How can a binder grip the exposed edge of a β-sheet with a helix lying beside it? This site on small ubiquitin-related modifier (SUMO) presents backbone groups, greasy side chains and positive charges close together, and each asks for different chemistry from the nanobody considered here. All structures and outcomes below are computed predictions, not laboratory measurements.

Target: MDSEEEKKEDKGEHINLKVKDQDNAEVHFKVKMGTKFKKIFDAFLQRKSLQPGSVRFLFDGERVREDQTPQELDMEDGDSLDVMMEQVGGK

Starting nanobody: QVQLVESGGGLVQAGGSLRLSCAASGSLNNIVAMGWYRQAPGKERELVAAITSGGSTNYADSVKGRFTISRDNAKNTVYLQMNSLKPEDTAVYYCNFKDAVGDGNSDGYILYWGKGTPVTVSS

Here is the predicted structure of the unmutated complex.
Amino acid sequence: MDSEEEKKEDKGEHINLKVKDQDNAEVHFKVKMGTKFKKIFDAFLQRKSLQPGSVRFLFDGERVREDQTPQELDMEDGDSLDVMMEQVGGK
Amino acid sequence: QVQLVESGGGLVQAGGSLRLSCAASGSLNNIVAMGWYRQAPGKERELVAAITSGGSTNYADSVKGRFTISRDNAKNTVYLQMNSLKPEDTAVYYCNFKDAVGDGNSDGYILYWGKGTPVTVSS
């Protein structure tokens, strides 16, 4: 009878989320579960003076898309994203 | 990159005063709140005082009437005036800035923390 899909984050609950680079430097966010990652990624890139597309963001080793939310990834308070430099070259 | 540097801590006798300062370096974007937290040995970090960009203040009950938070809008600096200090105020004091993500703070914020400035109040 119980729904396995139930998430109760309609109240705008915030979580603490860390974004870690390859040197283990962290940027600490406190965001709503429904916040699109585009806003989080844009804020990170701006403060780090990184070009769009220069990095990818990973949760549990999987690339996170800009149109996803912490709620969609079932993230919990204190969870982390890893930032990896893209192999770019513009080439 | 934003870095917060606290200063003004030290050793003081009970009943004395200290003024803490926290200056932000780097490019700040949309700071909506600043605050002071403290952590005594073996305890969790607790809020001491906060001030919003609009000037509204909030204090822990244990410091009301003794501590005053203020800021200098032009210098990205927050202050904590601590009067009538008690040994119970002994802790490491941390400043915190909240940088809004998106439009205002409806989506959340980035938290910046200072490295802390120790305050010891001797009896």

Residues are numbered sequentially along each chain, without an antibody numbering scheme. Every change is in the binder, in its CDR3 loop unless noted. Each step is compared with the reference, the best design so far, which is initially the starting nanobody.

## Step 1

Q: What does I110->L do?

A: Predicted affinity is much lower. I110 rests against target V27, F29 and R47, whereas the leucine variant cannot be placed reliably. Both side chains are equally large, so branching probably matters here.

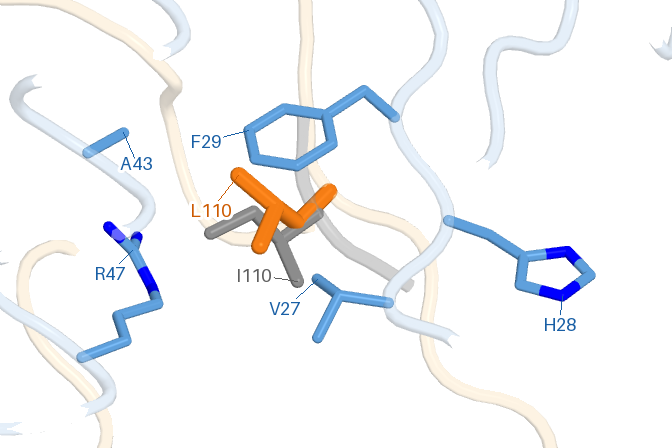
I110->L near target V27, F29 and R47, with the old side chain gray, the new one orange and target residues blue. These views use one predicted model apiece and draw its polar contacts as dashes; the discussion ignores those that don't recur across predictions.

## Step 2

Q: How does N29->D + K98->M + G104->R fare?

A: It comes out far behind in the prediction, with no dependable binding position. Binder N29, in CDR1, only grazes target Q46 and R47, and the other two lack stable contacts, so the contacts leave this loss unexplained.

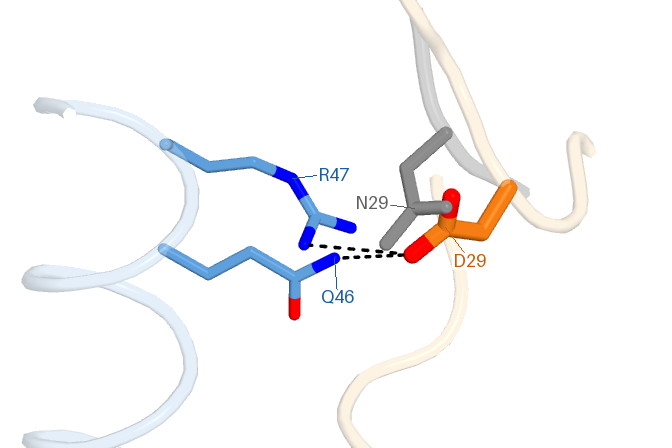
N29->D beside target Q46 and R47.

## Step 3

Q: What follows from D107->S?

A: The calculation strongly disfavors it and finds no convincing complex. D107 lies against target K39, forms a salt bridge with it, and hydrogen-bonds to target T35 through backbone. Serine probably fails to replace that charge pairing.

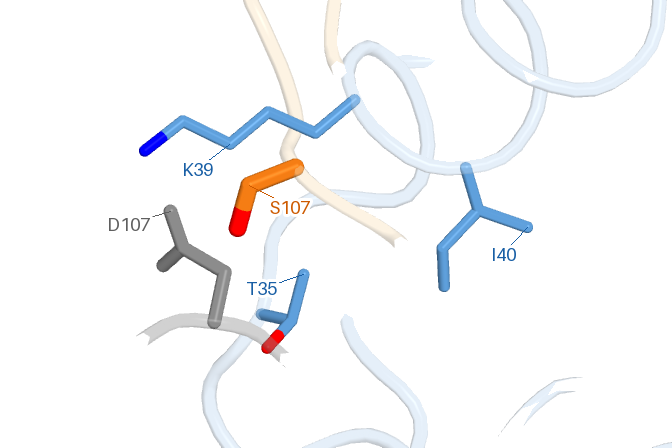
D107->S laid onto the reference pose, near target T35, K39 and I40.

## Step 4

Q: And Y109->S?

A: Predicted affinity falls sharply, and the placement becomes uncertain. Y109 pairs backbone to backbone with target K30 and also leans on that residue. Serine has the same backbone, which suggests that the ring's packing matters.

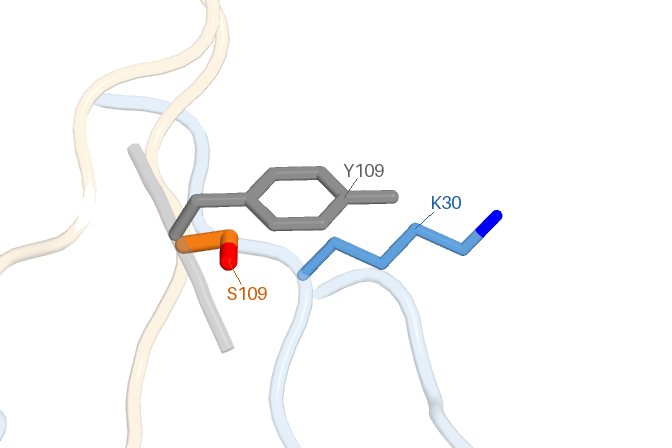
Y109->S laid onto the reference pose, beside target K30.

## Step 5

Q: What comes of D107->G + Y109->F + Y112->E?

A: The predicted effect is strongly negative, with no trustworthy pose. Phenylalanine keeps a ring against which target K30 could rest, and Y112 only brushes target R47. Removing the aspartate that pairs with target K39 is a plausible cause, though it is not isolated.

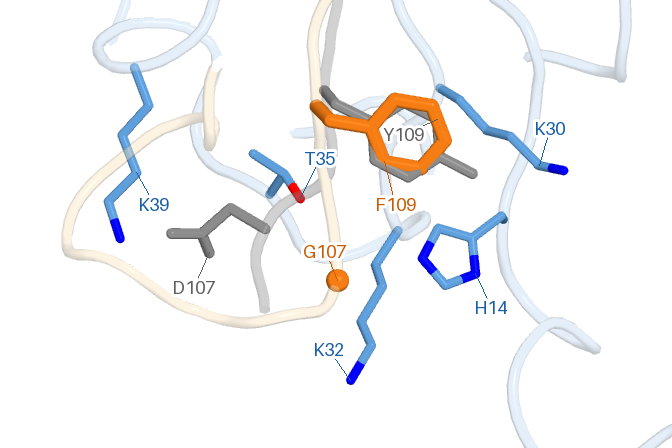
D107->G + Y109->F near target K30, T35 and K39.

## Step 6

Q: How does V101->H + D107->Y + Y112->D compare?

A: It lands far behind in the prediction and has no settled orientation. V101 sits against target F29, K39 and A43, where histidine would be bulkier and more polar. The D107 charge also disappears, so blame cannot be assigned.

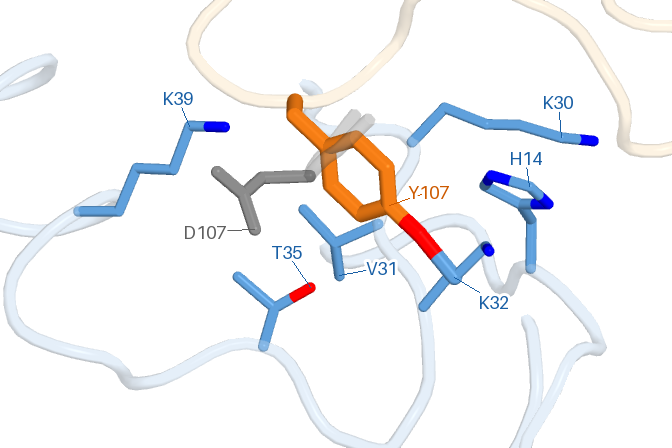
D107->Y near target K32, T35 and K39.

## Step 7

Q: What happens with A100->I + G108->L + L111->A?

A: Predicted affinity is far lower, and no reliable complex emerges. In the reference, A100 and L111 make backbone hydrogen bonds with target R47 and H28 respectively, while G108 skims target K30 and V31. The three effects cannot be separated.

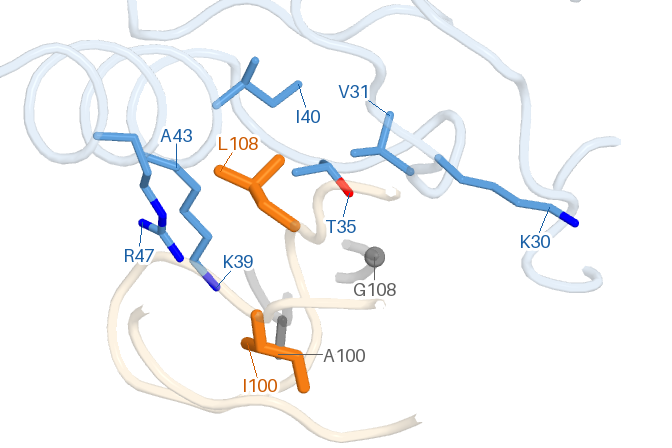
G108->L + A100->I laid onto the reference pose, near target V31, K39, I40 and R47.

## Step 8

Q: What about S106->Y + D107->Q + I110->W?

A: This set is heavily disfavored by the calculation, leaving the pose unresolved. S106 has a backbone hydrogen bond with target K32. Glutamine removes the charge facing target K39, and tryptophan may crowd target V27 and F29, but neither is tested alone.

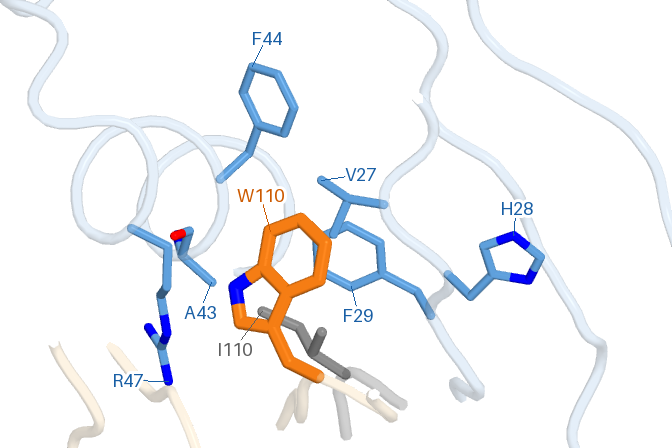
I110->W laid onto the reference pose, near target V27, F29 and R47.

## Step 9

Q: What does V101->M bring?

A: Predicted affinity falls. Methionine keeps contact with target F29 but trades target K39 and A43 for V31. Binder Y112 gains a hydrogen bond to target R47, while A100 loses its own and I110 leaves target V27. The longer side chain seems to unsettle the loop.

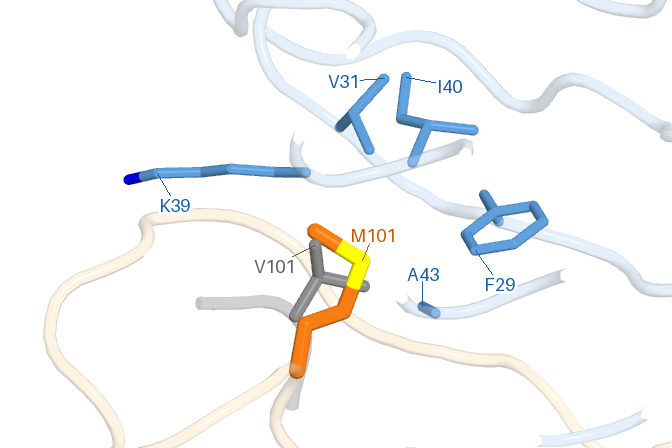
V101->M among target F29, V31, K39 and A43.

## Step 10

Q: Where does N29->Q + D107->N + Y109->E end up?

A: Far behind in the prediction, without a credible placement. The CDR1 change affects only a marginal contact. The others remove the charge facing target K39 and the ring beside target K30, both already costly to replace with serine.

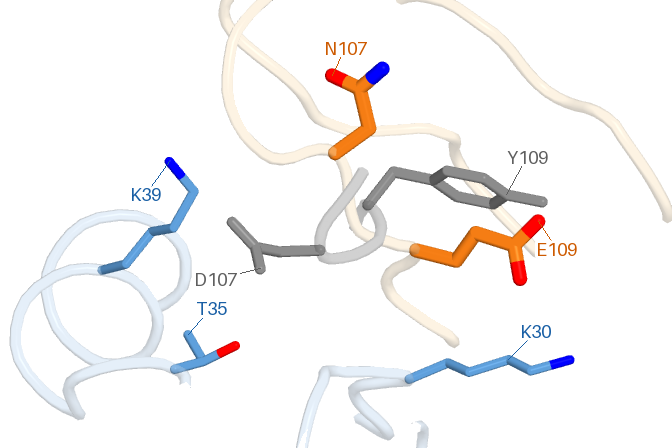
D107->N + Y109->E near target K30, T35 and K39.

## Step 11

Q: What does G108->L do alone?

A: Predicted affinity rises, and this becomes the reference. Where glycine hardly reaches the target, leucine nestles among target F29, V31, K39 and I40, probably filling a hydrophobic hollow between strand and helix.

The pose shifts. Binder S106 and Y109 engage target H14, and binder K98 approaches the like charge of target K30. Binder D99 and A100 lose their bonds to target R47, and V101 leaves target F29. The loss in step 7 therefore seems to involve the accompanying changes.

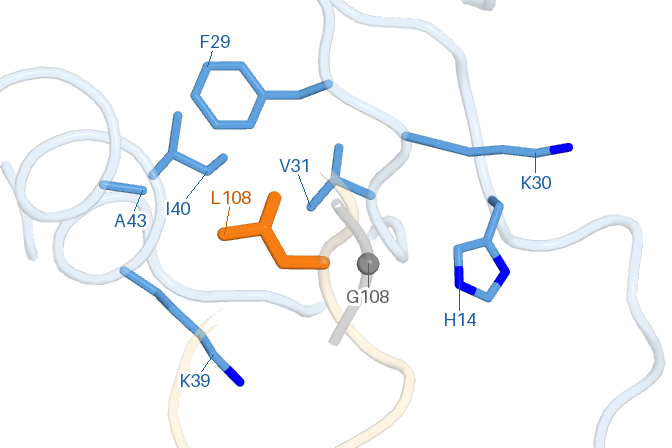
G108->L among target F29, V31, K39 and I40.

## Step 12

Q: What is the effect of S106->G?

A: The predicted effect is positive, and the change is carried forward. The backbone hydrogen bond with target H14 survives, and binder N105 gains a hydrogen bond to target K39. Glycine's flexibility may help the loop settle.

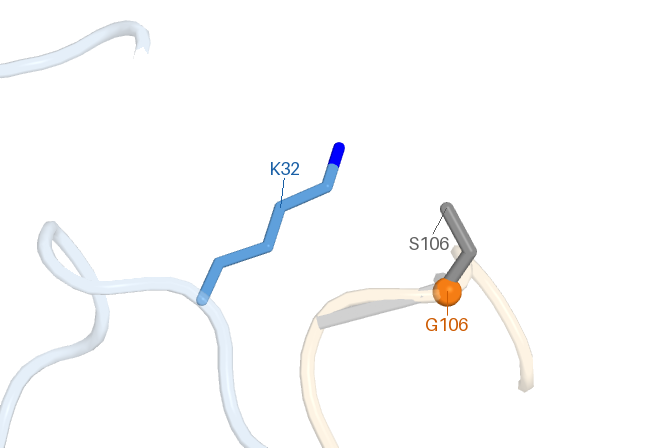
S106->G near target K32.

## Step 13

Q: How does K98->E fare?

A: Predicted affinity is essentially unchanged, so the reference stays. A like-charge encounter with target K30 becomes a salt bridge, and binder L111 gains contact with target H28 and F29. These attractive contacts yield no clear benefit, perhaps because water screens exposed charges.

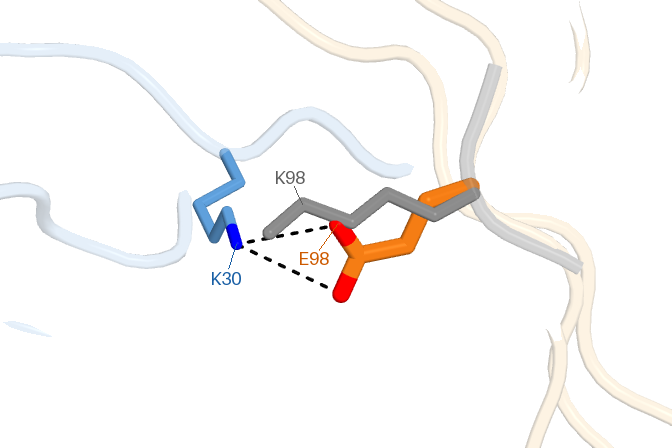
K98->E beside target K30.

## Step 14

Q: What follows from I110->G?

A: Predicted affinity is much lower. Isoleucine presses against target F29, while glycine makes only glancing contact with target H28, F29 and R47. Removing the side chain likely leaves hydrophobic surface uncovered.

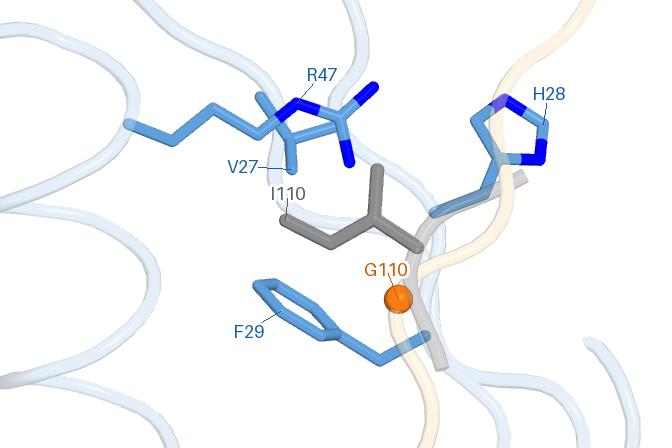
I110->G near target V27, H28, F29 and R47.

## Step 15

Q: What about L108->F?

A: The calculation strongly disfavors it. Phenylalanine retains leucine's partners and adds target A43, but the pose moves. Binder D107 gains contact with target K32, while N105 loses its bond to target K39 and Y109 leaves target H14. The ring may be too bulky to fit without displacing the loop.

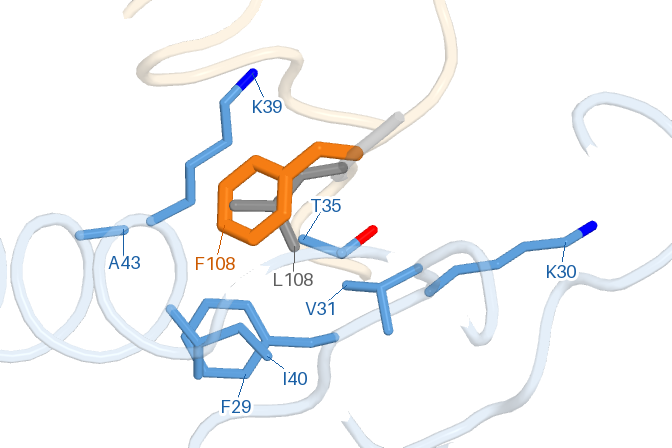
L108->F among target F29, V31, K39, I40 and A43.

## Step 16

Q: How does L28->F + K98->E + A100->L compare?

A: It comes out ahead in the prediction, and all three changes enter the reference. E98 forms the salt bridge with target K30, while binder N105 loses its bond to target K39. Binder positions 28, in CDR1, and 100 have no stable target contact before or after. Since K98->E alone is neutral, the contacts do not explain the gain.

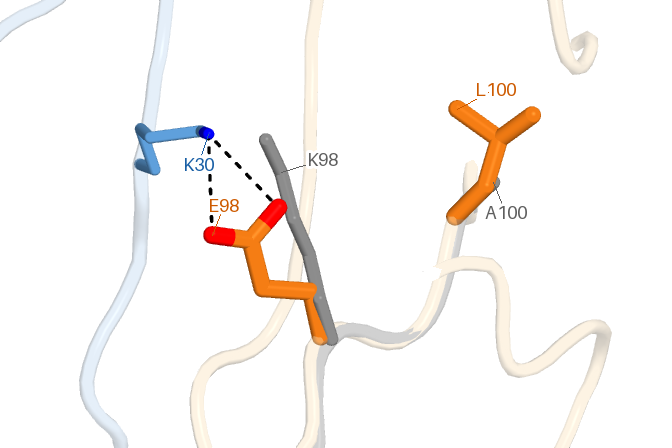
K98->E + A100->L, with target K30 drawn.

## Step 17

Q: What does I110->G do in this reference?

A: Predicted affinity is lower. Contact with target V27 and F29 dwindles to light touches on target H28, F29 and R47. Binder L111 picks up contact with target F29 and a backbone hydrogen bond with R47, which may soften the loss. The reference stays.

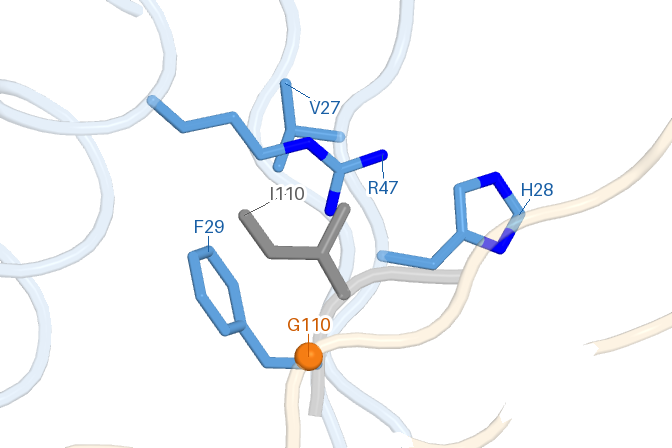
I110->G beside target V27, H28, F29 and R47.

## What the target wants

The best design, from step 16, carries L28->F + K98->E + A100->L + S106->G + G108->L. Its predicted affinity is much higher than the starting nanobody's, and its interface is modelled with confidence.

Final nanobody: QVQLVESGGGLVQAGGSLRLSCAASGSFNNIVAMGWYRQAPGKERELVAAITSGGSTNYADSVKGRFTISRDNAKNTVYLQMNSLKPEDTAVYYCNFEDLVGDGNGDLYILYWGKGTPVTVSS

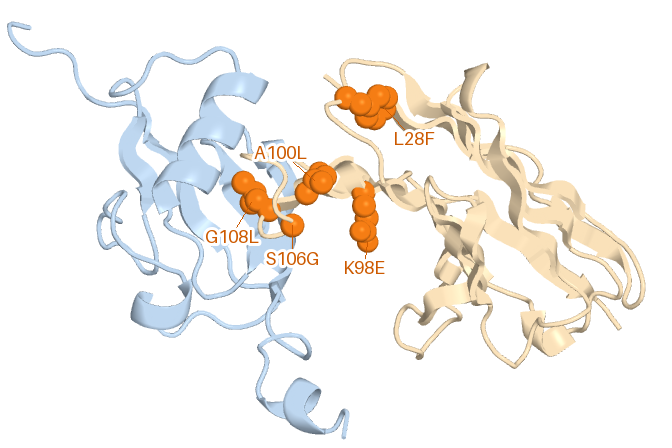
The final complex, with the target pale blue, the binder pale orange and side chains that differ from the start as orange spheres.

The predictions favor a CDR3 that runs along the target's strand, with binder D107, Y109 and L111 pairing backbone to backbone with target K32, K30 and H28. Binder 108 and 110 supply the hydrophobic core: leucine against target F29, V31, K39 and I40, and isoleucine against target V27 and F29.

Around that core, the predictions favor aspartate at 107 facing target K39, tyrosine at 109 against target H14 and K30, and glycine at 106. Binder D103 with target K39, E98 with target K30, and Y112 with target R47 complete the rim, though none has a demonstrated benefit on its own.

The calculation disfavors serine at 107 or 109, glycine or phenylalanine at 108, leucine or glycine at 110, and, in the starting pose, methionine at 101. Side-chain shape appears to matter more here than added bulk or extra contacts.